Biochemist: The target is a bacterial protein containing a UPF0758 domain. Where does the minibinder sit on it?

Structural biologist: Its first two helices lie across a surface of helices and loops, mostly near the target's N-terminus. All structures and binding outcomes here are computational predictions, and none has been measured.

Biochemist: The target sequence is MIKKTKATKIAKNKGNKTVSRGYPGGKMERLGPETLTDSELLAVIISAGIPGKSAEKIADDIIRNFGSFRGIAGQPYEKFQEIEGLGKVKIHRLAAAFEIATRIVDEVLKEYNIRLRKKKL

The starting binder is SEIERLKFEILVTQLQIKRKKRAIGAIEQERRELIAAIAELRADGGDNEEEIENAEDILASDERSLRENRAKLRALIAELNRLIRELKAAQ

Predicted starting complex, target first:
Amino acid sequence: MIKKTKATKIAKNKGNKTVSRGYPGGKMERLGPETLTDSELLAVIISAGIPGKSAEKIADDIIRNFGSFRGIAGQPYEKFQEIEGLGKVKIHRLAAAFEIATRIVDEVLKEYNIRLRKKKL
Amino acid sequence: SEIERLKFEILVTQLQIKRKKRAIGAIEQERRELIAAIAELRADGGDNEEEIENAEDILASDERSLRENRAKLRALIAELNRLIRELKAAQ
């Protein structure tokens, strides 16, 4: 059997039609989360689109409106409500993800500061 | 101290560069495999139009990811070079 590779299986595996084209969850599984674009990562977090607007398009709008992950962080709830397709659940998912990221940054900074203080002593 | 801060930032940036290079390599490998798979499906002579279209959609997605990842790698390398210059100036 010629090329029973992962790529041949990917080409033949259609999934269901609602997730077949450009779905970031599939890319995450095949290649890992580090390979996704910022918009694709947001699309995974918000999970689903709405009729007529894919999760990826909603994620593109988020990036367009706020510029970057840093620009998204700390935005008030009301600003996200202005983006079509972002309901309460999706906004809460985003808020939770960014709060987790904030806590990780805080932990790294605390460890860095502790190391600096110990070296001075 | 400023020197110790810079050394830590250099280490973190180097790790981020390594991680990004690994991600780019994975995308490049999948792209090569999909190109080969499309060629096989076309040469097969069967009705593979749907599989070819799906593979081409994945290729387009991978090329978008590759462009963004390469841009981020370039930014990380520029940051590393800046940090190295600052460290040399502080020493």
């Amino acid at each position: 059997m010629i090329k029973k590779t992962k790529a041949t299986k990917i080409a033949k595996n259609k999934g269901n039609k609602t997730v077949s084209r450009g779905y970031p969850g599939g890319k995450m599984e095949r290649l890992g989360p580090e390979t996704l674009t910022d918009s694709e990562l947001l699309a995974v977090i918000i999970s689903a689109g709405i009729p007529g607007k894919s999760a990826e398009k909603i994620a593109d709008d988020i990036i367009r409106n706020f510029g970057s992950f840093r620009g998204i962080a700390g935005q008030p709830y009301e600003k996200f409500q202005e983006i079509e397709g972002l309901g309460k659940v999706k906004i809460h998912r985003l808020a939770a993800a960014f709060e987790i990221a904030t806590r990780i940054v805080d932990e790294v900074l605390k460890e860095y500061n502790i190391r600096l203080r110990k070296k001075k002593l | 101290s400023e020197i110790e801060r810079l050394k830590f930032e250099i280490l973190v940036t180097q790790l981020q560069i390594k991680r990004k290079k690994r991600a780019i390599g994975a995308i490049e490998q999948e792209r090569r495999e999909l190109i080969a798979a499309i060629a096989e499906l076309r040469a097969d002579g069967g009705d593979n139009e749907e599989e070819i279209e799906n593979a081409e959609d994945i290729l387009a997605s991978d090329e978008r990811s590759l462009r963004e990842n390469r841009a981020k790698l370039r930014a990380l390398i520029a940051e590393l070079n800046r940090l190295i210059r600052e460290l040399k100036a502080a020493q």

What happens with aspartate in place of the binder's Glu51?

Structural biologist: The mutant ranks about level with the start, which stays. Glu51, in the second helix, rests against target Ala11 and Lys12. The shorter aspartate leaves Ala11 and forms a salt bridge with Lys12, while binder Glu53 loses its bridge to target Arg21.

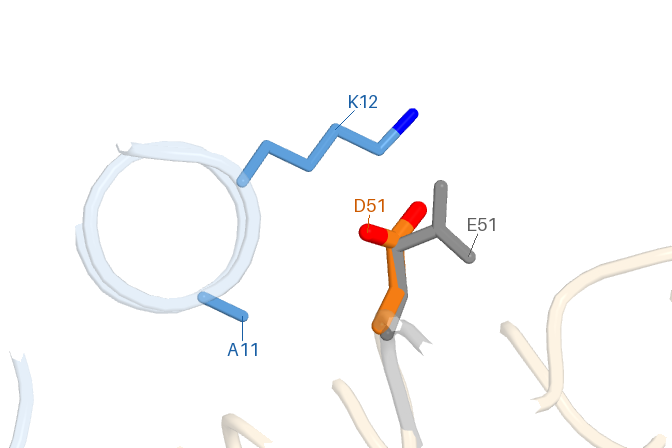
Aspartate in place of Glu51 near Ala11 and Lys12, with the old side chain gray, the new one orange and target residues blue. Only one of the repeated predictions is pictured each time, with dashes for its possible hydrogen bonds; the text follows the consensus of the predictions, so the two can differ.

Biochemist: And leucine in place of Ile27, in the first helix?

Structural biologist: That ranks higher and becomes the best design so far. Isoleucine touches target Thr35, whereas leucine also reaches Leu31. Branching farther from the backbone probably lets it cover more of this nonpolar patch.

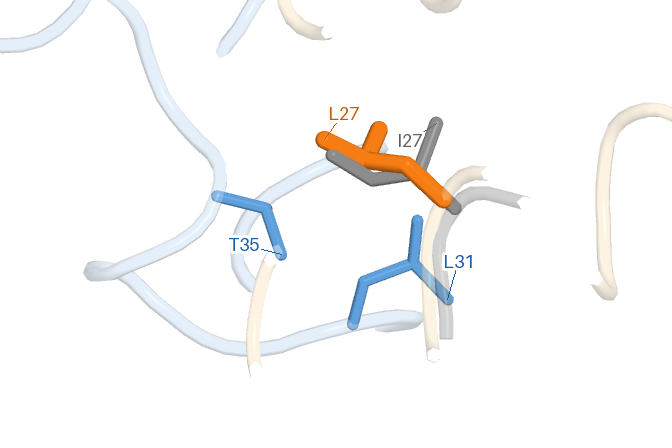
Leucine in place of Ile27, beside target Leu31 and Thr35.

Biochemist: On that background, what about aspartate in place of Glu51?

Structural biologist: It makes no real difference and is not kept. Again it gives up target Ala11 and pairs with Lys12, and again the binder's Glu53 bridge disappears.

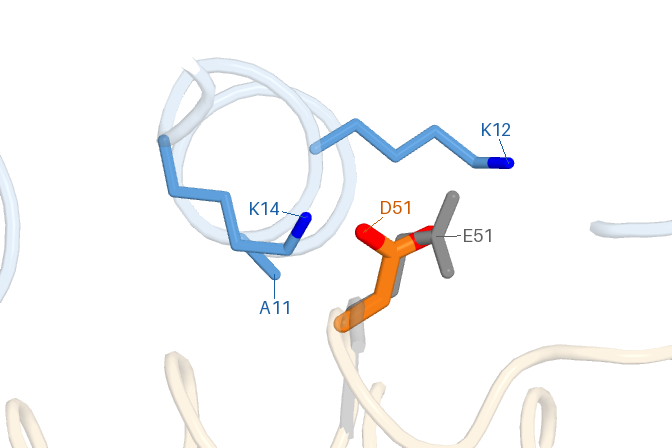
Aspartate in place of Glu51, near target Ala11, Lys12 and Lys14.

Biochemist: How does aspartate in place of Glu79 fare?

Structural biologist: The ranking holds steady, so Glu79 stays. Neither acid has a lasting target contact from this part of the second helix.

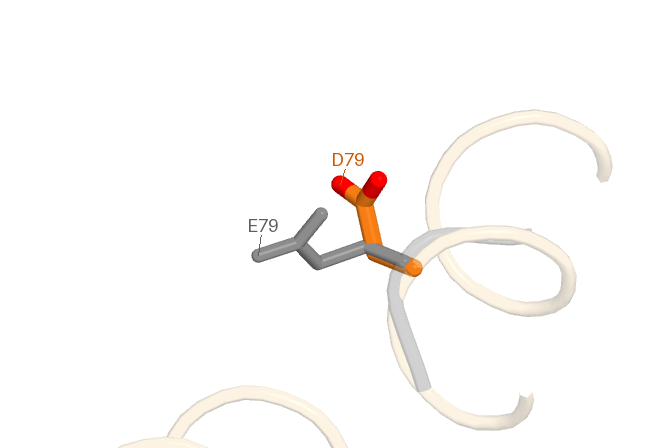
Aspartate in place of Glu79, with no target residue close enough to draw.

Biochemist: Suppose we combine alanine in place of Gln16, lysine in place of Arg31 and leucine in place of Asn69.

Structural biologist: The mutant ranks higher, and all three carry forward. Binder positions 16 and 31 make no steady contact before or after. At 69, a hydrogen bond to the backbone of target Thr35 gives way to leucine packing against that residue, and binder Glu50 gains a salt bridge to target Lys17. The packing may help, but no mutation is isolated.

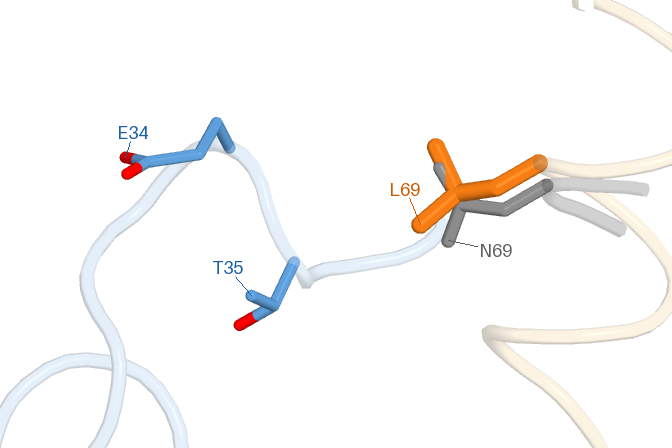
Leucine in place of Asn69, beside target Glu34 and Thr35.

Biochemist: What about phenylalanine in place of Asp44, glutamine in place of Ser61 and aspartate in place of Leu69?

Structural biologist: This ranks far lower and is discarded, with no reliable binding arrangement predicted. Previously, Asp44 touches target Ile2, Leu69 meets Thr35, and Ser61 hydrogen-bonds to target Gly22, Lys27 and Glu40. Glutamine could crowd that polar network, and aspartate brings charge to a packing position, but either explanation is an inference.

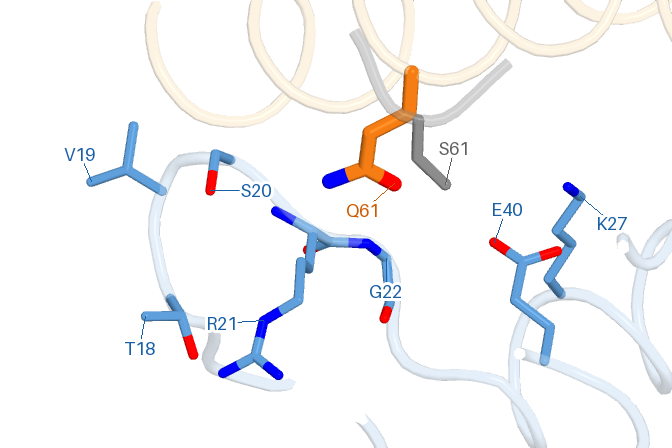
Glutamine in place of Ser61, with target residues including Gly22, Lys27 and Glu40.

Biochemist: And glutamate in place of Ala36?

Structural biologist: The rank is essentially unchanged, and alanine stays. Neither side chain engages the target from this spot on the first helix, so the added charge has no steady partner there.

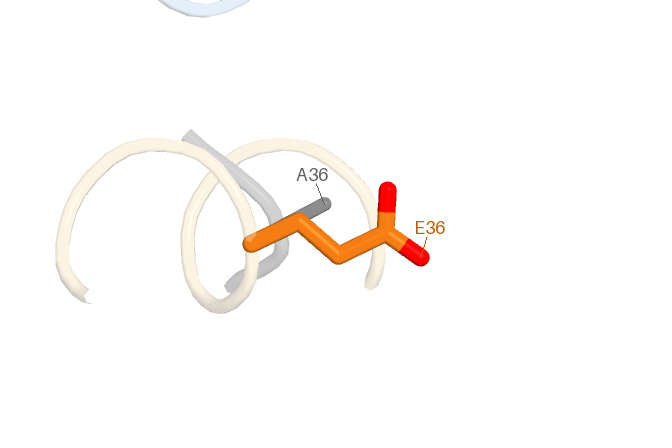
Glutamate in place of Ala36, with no target residue near enough to show.

Biochemist: What does histidine in place of Glu30 do?

Structural biologist: It ranks far below the best design so far and is dropped. The binder's Glu30 forms a salt bridge with target Arg30 and lies against Leu31. With histidine, no convincing complex emerges. A mostly neutral ring probably cannot replace a flexible acid facing arginine.

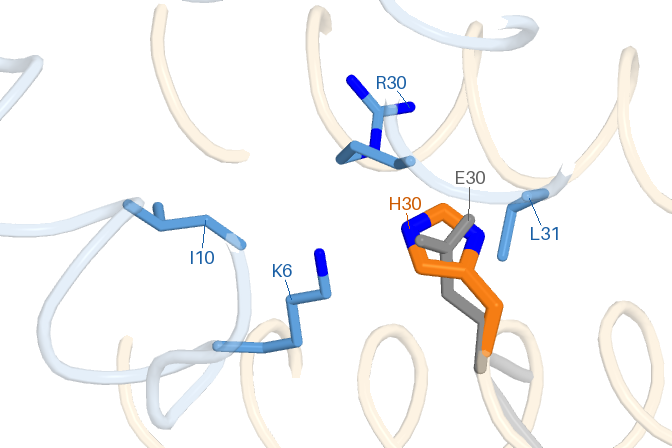
Histidine in place of Glu30, near target Lys6, Ile10, Arg30 and Leu31.

Biochemist: With Leu69 now present, how does aspartate in place of Glu51 do?

Structural biologist: It ranks about the same and is left out. Here glutamate touches target Lys12, and aspartate touches Ala11 as well, without a salt bridge. These details shift between models while the ranking hardly moves.

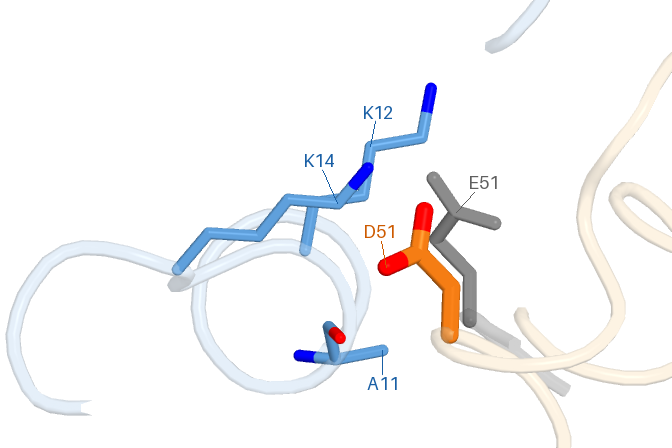
Aspartate in place of Glu51, alongside target Ala11, Lys12 and Lys14.

Biochemist: Take glutamate in place of Asp44, isoleucine in place of Ala55 and aspartate in place of Glu68.

Structural biologist: Together they rank lower, and none is retained. Ile55 sits more fully against target Ala11, but Glu44 loses Ile2. Asp68 stays beside the target's negative Asp38 while losing the hydrogen bond to its backbone, and binder Leu69 comes off Thr35. The losses plausibly outweigh the gain, though the blame cannot be divided.

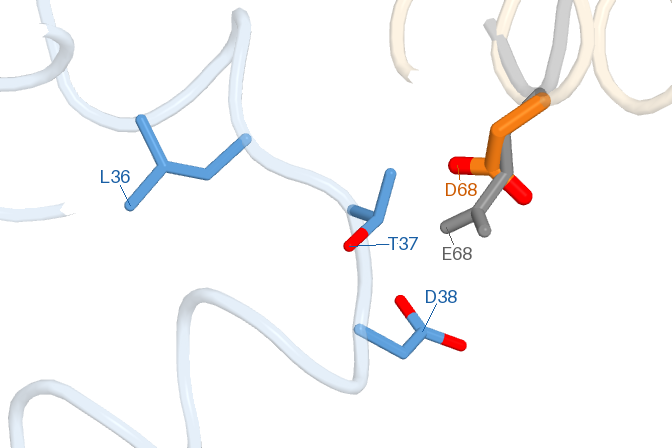
Aspartate in place of Glu68, near target Leu36, Thr37 and Asp38.

Biochemist: What if we return to isoleucine in place of Leu27?

Structural biologist: The reversal ranks lower, so leucine stays. Isoleucine keeps target Thr35 but no longer reaches Leu31. The two side chains are isomers, so the comparison in both directions suggests that shape matters here.

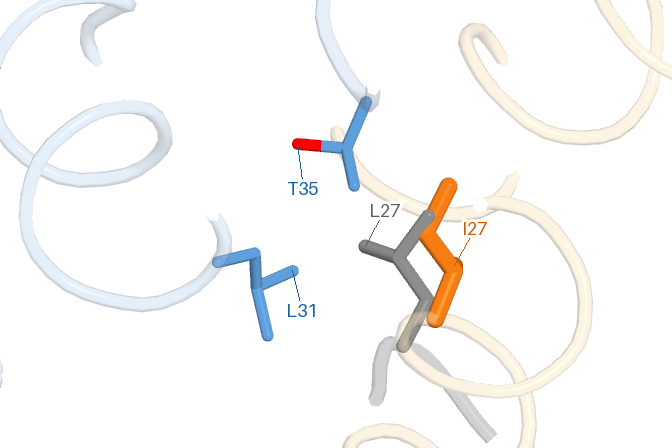
Isoleucine in place of Leu27, beside target Leu31 and Thr35.

Biochemist: And next door, leucine in place of Ala26?

Structural biologist: That ranks on a par and is not adopted. Alanine grazes target Leu31, while leucine settles against Thr35. Elsewhere, binder Asn54 and Ser61 lose hydrogen bonds to target Arg21 and Gly22, which may offset the packing.

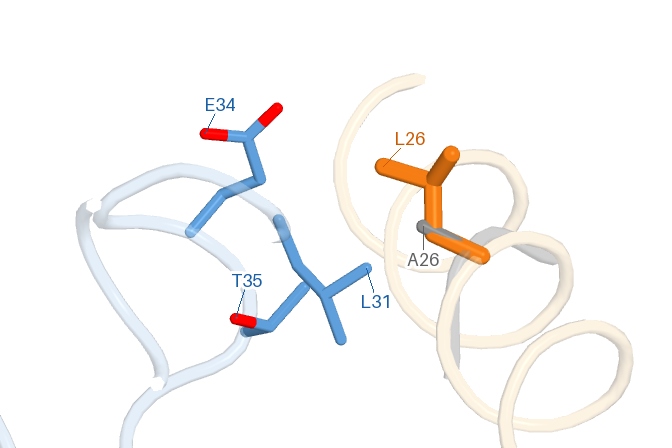
Leucine in place of Ala26, near target Leu31, Glu34 and Thr35.

Biochemist: How about glutamate in place of Ala23, leucine in place of Glu30 and aspartate in place of the binder's Glu40?

Structural biologist: That mutant ranks much lower and is rejected, with no dependable placement on the target. Ala23 normally lies against target Glu34 and Thr35, where an acid might be repelled. Binder Glu40 only brushes the target's N-terminal stretch. Leucine cannot form the salt bridge to target Arg30, which fits the histidine result, although this combination does not isolate it.

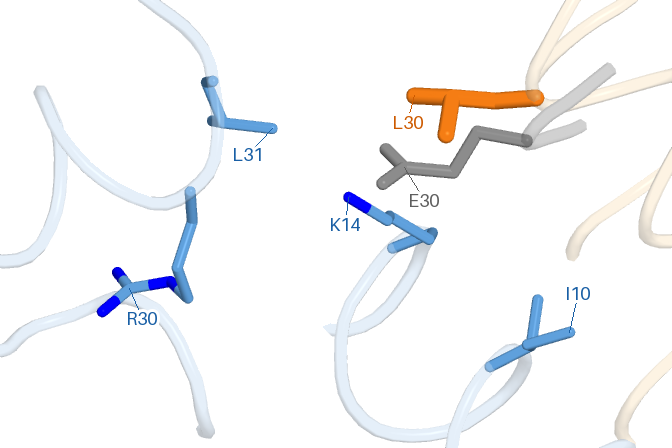
Leucine in place of Glu30, near target Ile10, Lys14, Arg30 and Leu31.

Biochemist: What comes of methionine in place of Leu34?

Structural biologist: There is little change in rank, and leucine remains. Methionine keeps the contact with target Ala7 and extends to Ile10, while binder Asp44 leaves target Ile2. Either nonpolar side chain seems acceptable.

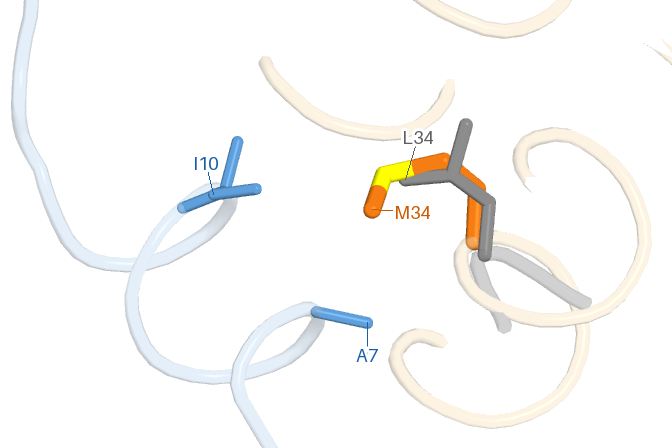
Methionine in place of Leu34, beside target Ala7 and Ile10.

Biochemist: Consider serine in place of Ala23, aspartate in place of Glu53 and aspartate in place of Ser61.

Structural biologist: The result ranks far lower and is set aside, as the complex cannot be modelled with confidence. Serine adds polarity where alanine meets target Glu34 and Thr35, and Glu53 has only a glancing contact with Arg21 to lose. Asp61 would bring negative charge near target Glu40, a plausible problem, but Ser61 is never changed alone.

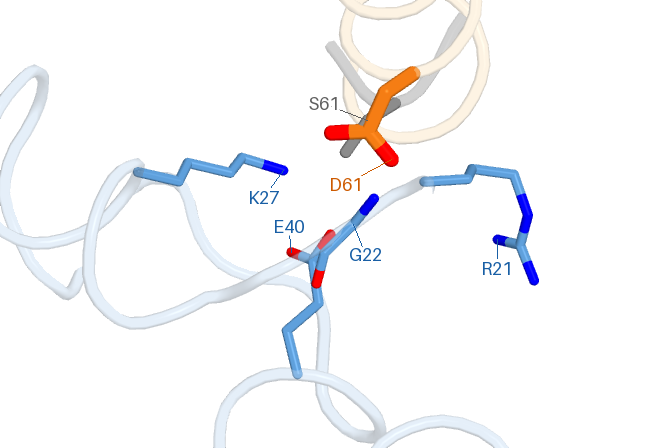
Aspartate in place of Ser61, near target Arg21, Gly22, Lys27 and Glu40.

Biochemist: And valine in place of Ile58?

Structural biologist: It ranks roughly even, so isoleucine stays. The smaller valine still meets target Ile10 and also touches Arg21, so this second-helix position appears to tolerate less bulk.

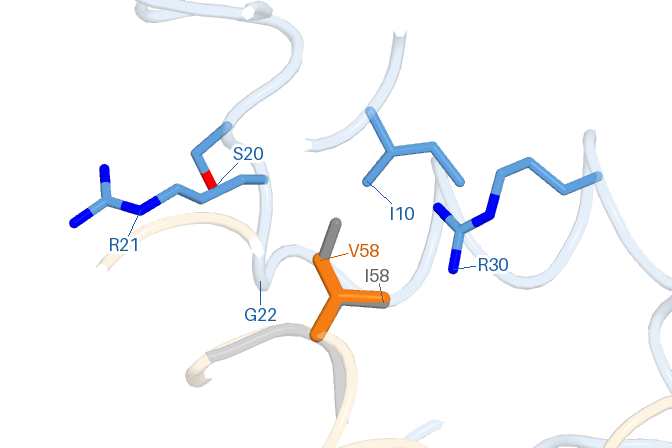
Valine in place of Ile58, with target residues including Ile10 and Arg21.

Biochemist: What about glutamate in place of Leu41, asparagine in place of Asp44 and methionine in place of Leu69?

Structural biologist: These rank lower and are not carried forward. Binder positions 41 and 44 both lose their hold on target Ile2, a nonpolar partner poorly suited to glutamate. Methionine only skims target Glu34 through Thr37, where leucine sits against Thr35. Looser packing at either place could be responsible.

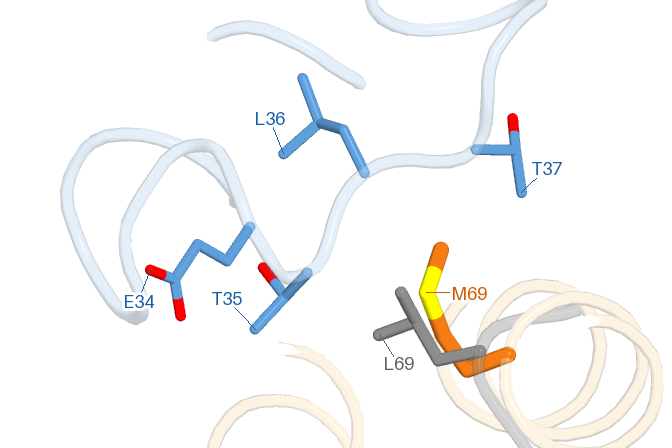
Methionine in place of Leu69, near target Glu34, Thr35, Leu36 and Thr37.

Biochemist: And leucine in place of Ala26, aspartate in place of Glu51 and methionine in place of Ile58?

Structural biologist: This mutant ranks higher, and all three are kept. Leu26 meets target Thr35, and Asp51 stays against Lys12. Met58 leaves Ile10 for target Ser20, Arg21 and Arg30, while binder Asn54 gains a hydrogen bond to the Arg21 backbone. The first two mutations are neutral alone, so methionine's flexible reach may matter, but it is untested singly and the mutations may cooperate.

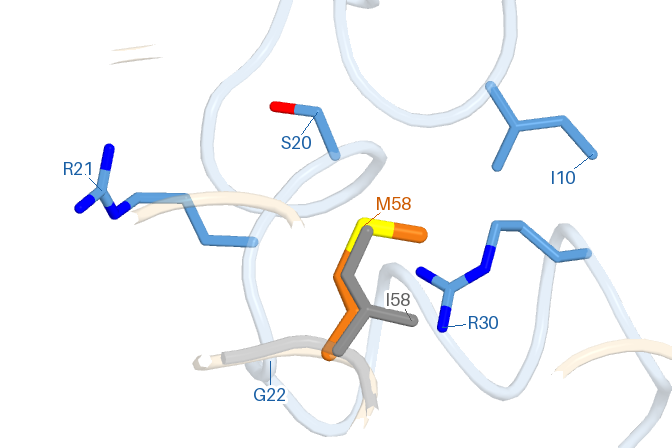
Methionine in place of Ile58, with target residues including Ile10, Ser20, Arg21 and Arg30.

Biochemist: Which design comes out best overall?

Structural biologist: That one, which ranks far higher than the start and has a confidently predicted interface. It carries Ala16, Leu26, Leu27, Lys31, Asp51, Met58 and Leu69.

Its sequence is SEIERLKFEILVTQLAIKRKKRAIGLLEQEKRELIAAIAELRADGGDNEEDIENAEDMLASDERSLRELRAKLRALIAELNRLIRELKAAQ

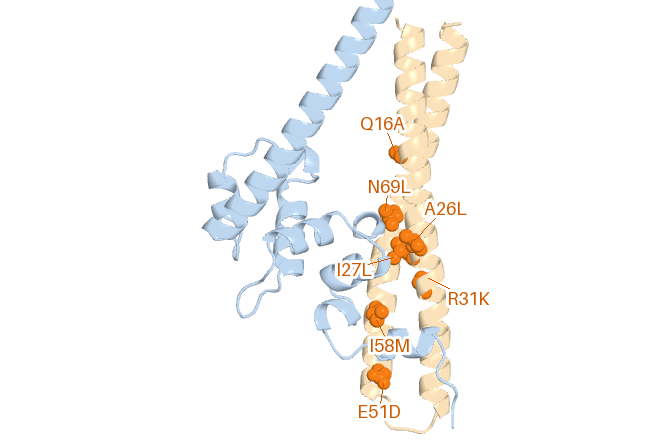
The final complex, with the target pale blue, the binder pale orange and side chains that differ from the start as orange spheres.

Biochemist: So what does this target want from a binder?

Structural biologist: Most clearly, the predictions favor leucine at binder position 27, covering target Leu31 and Thr35, and glutamate at 30, paired with target Arg30. Combined mutations give weaker support to small Ala23 and to Leu26 and Leu69 around target Thr35, to Met58 reaching target Ser20, Arg21 and Arg30, and to a small, neutral Ser61 bonding with target Gly22, Lys27 and Glu40.

The final model also pairs binder Glu53 and Asp57 with target Arg21, and binder Lys72 with target Asp38, though no single mutation tests those pairs. Binder positions 34, 36, 51 and 79 tolerate the alternatives tried. The predictions argue against removing the acid at 30 or restoring isoleucine at 27 and, more tentatively, against bulk or charge at 61, polar side chains at 23, and giving up the packing on target Ile2 and Thr35.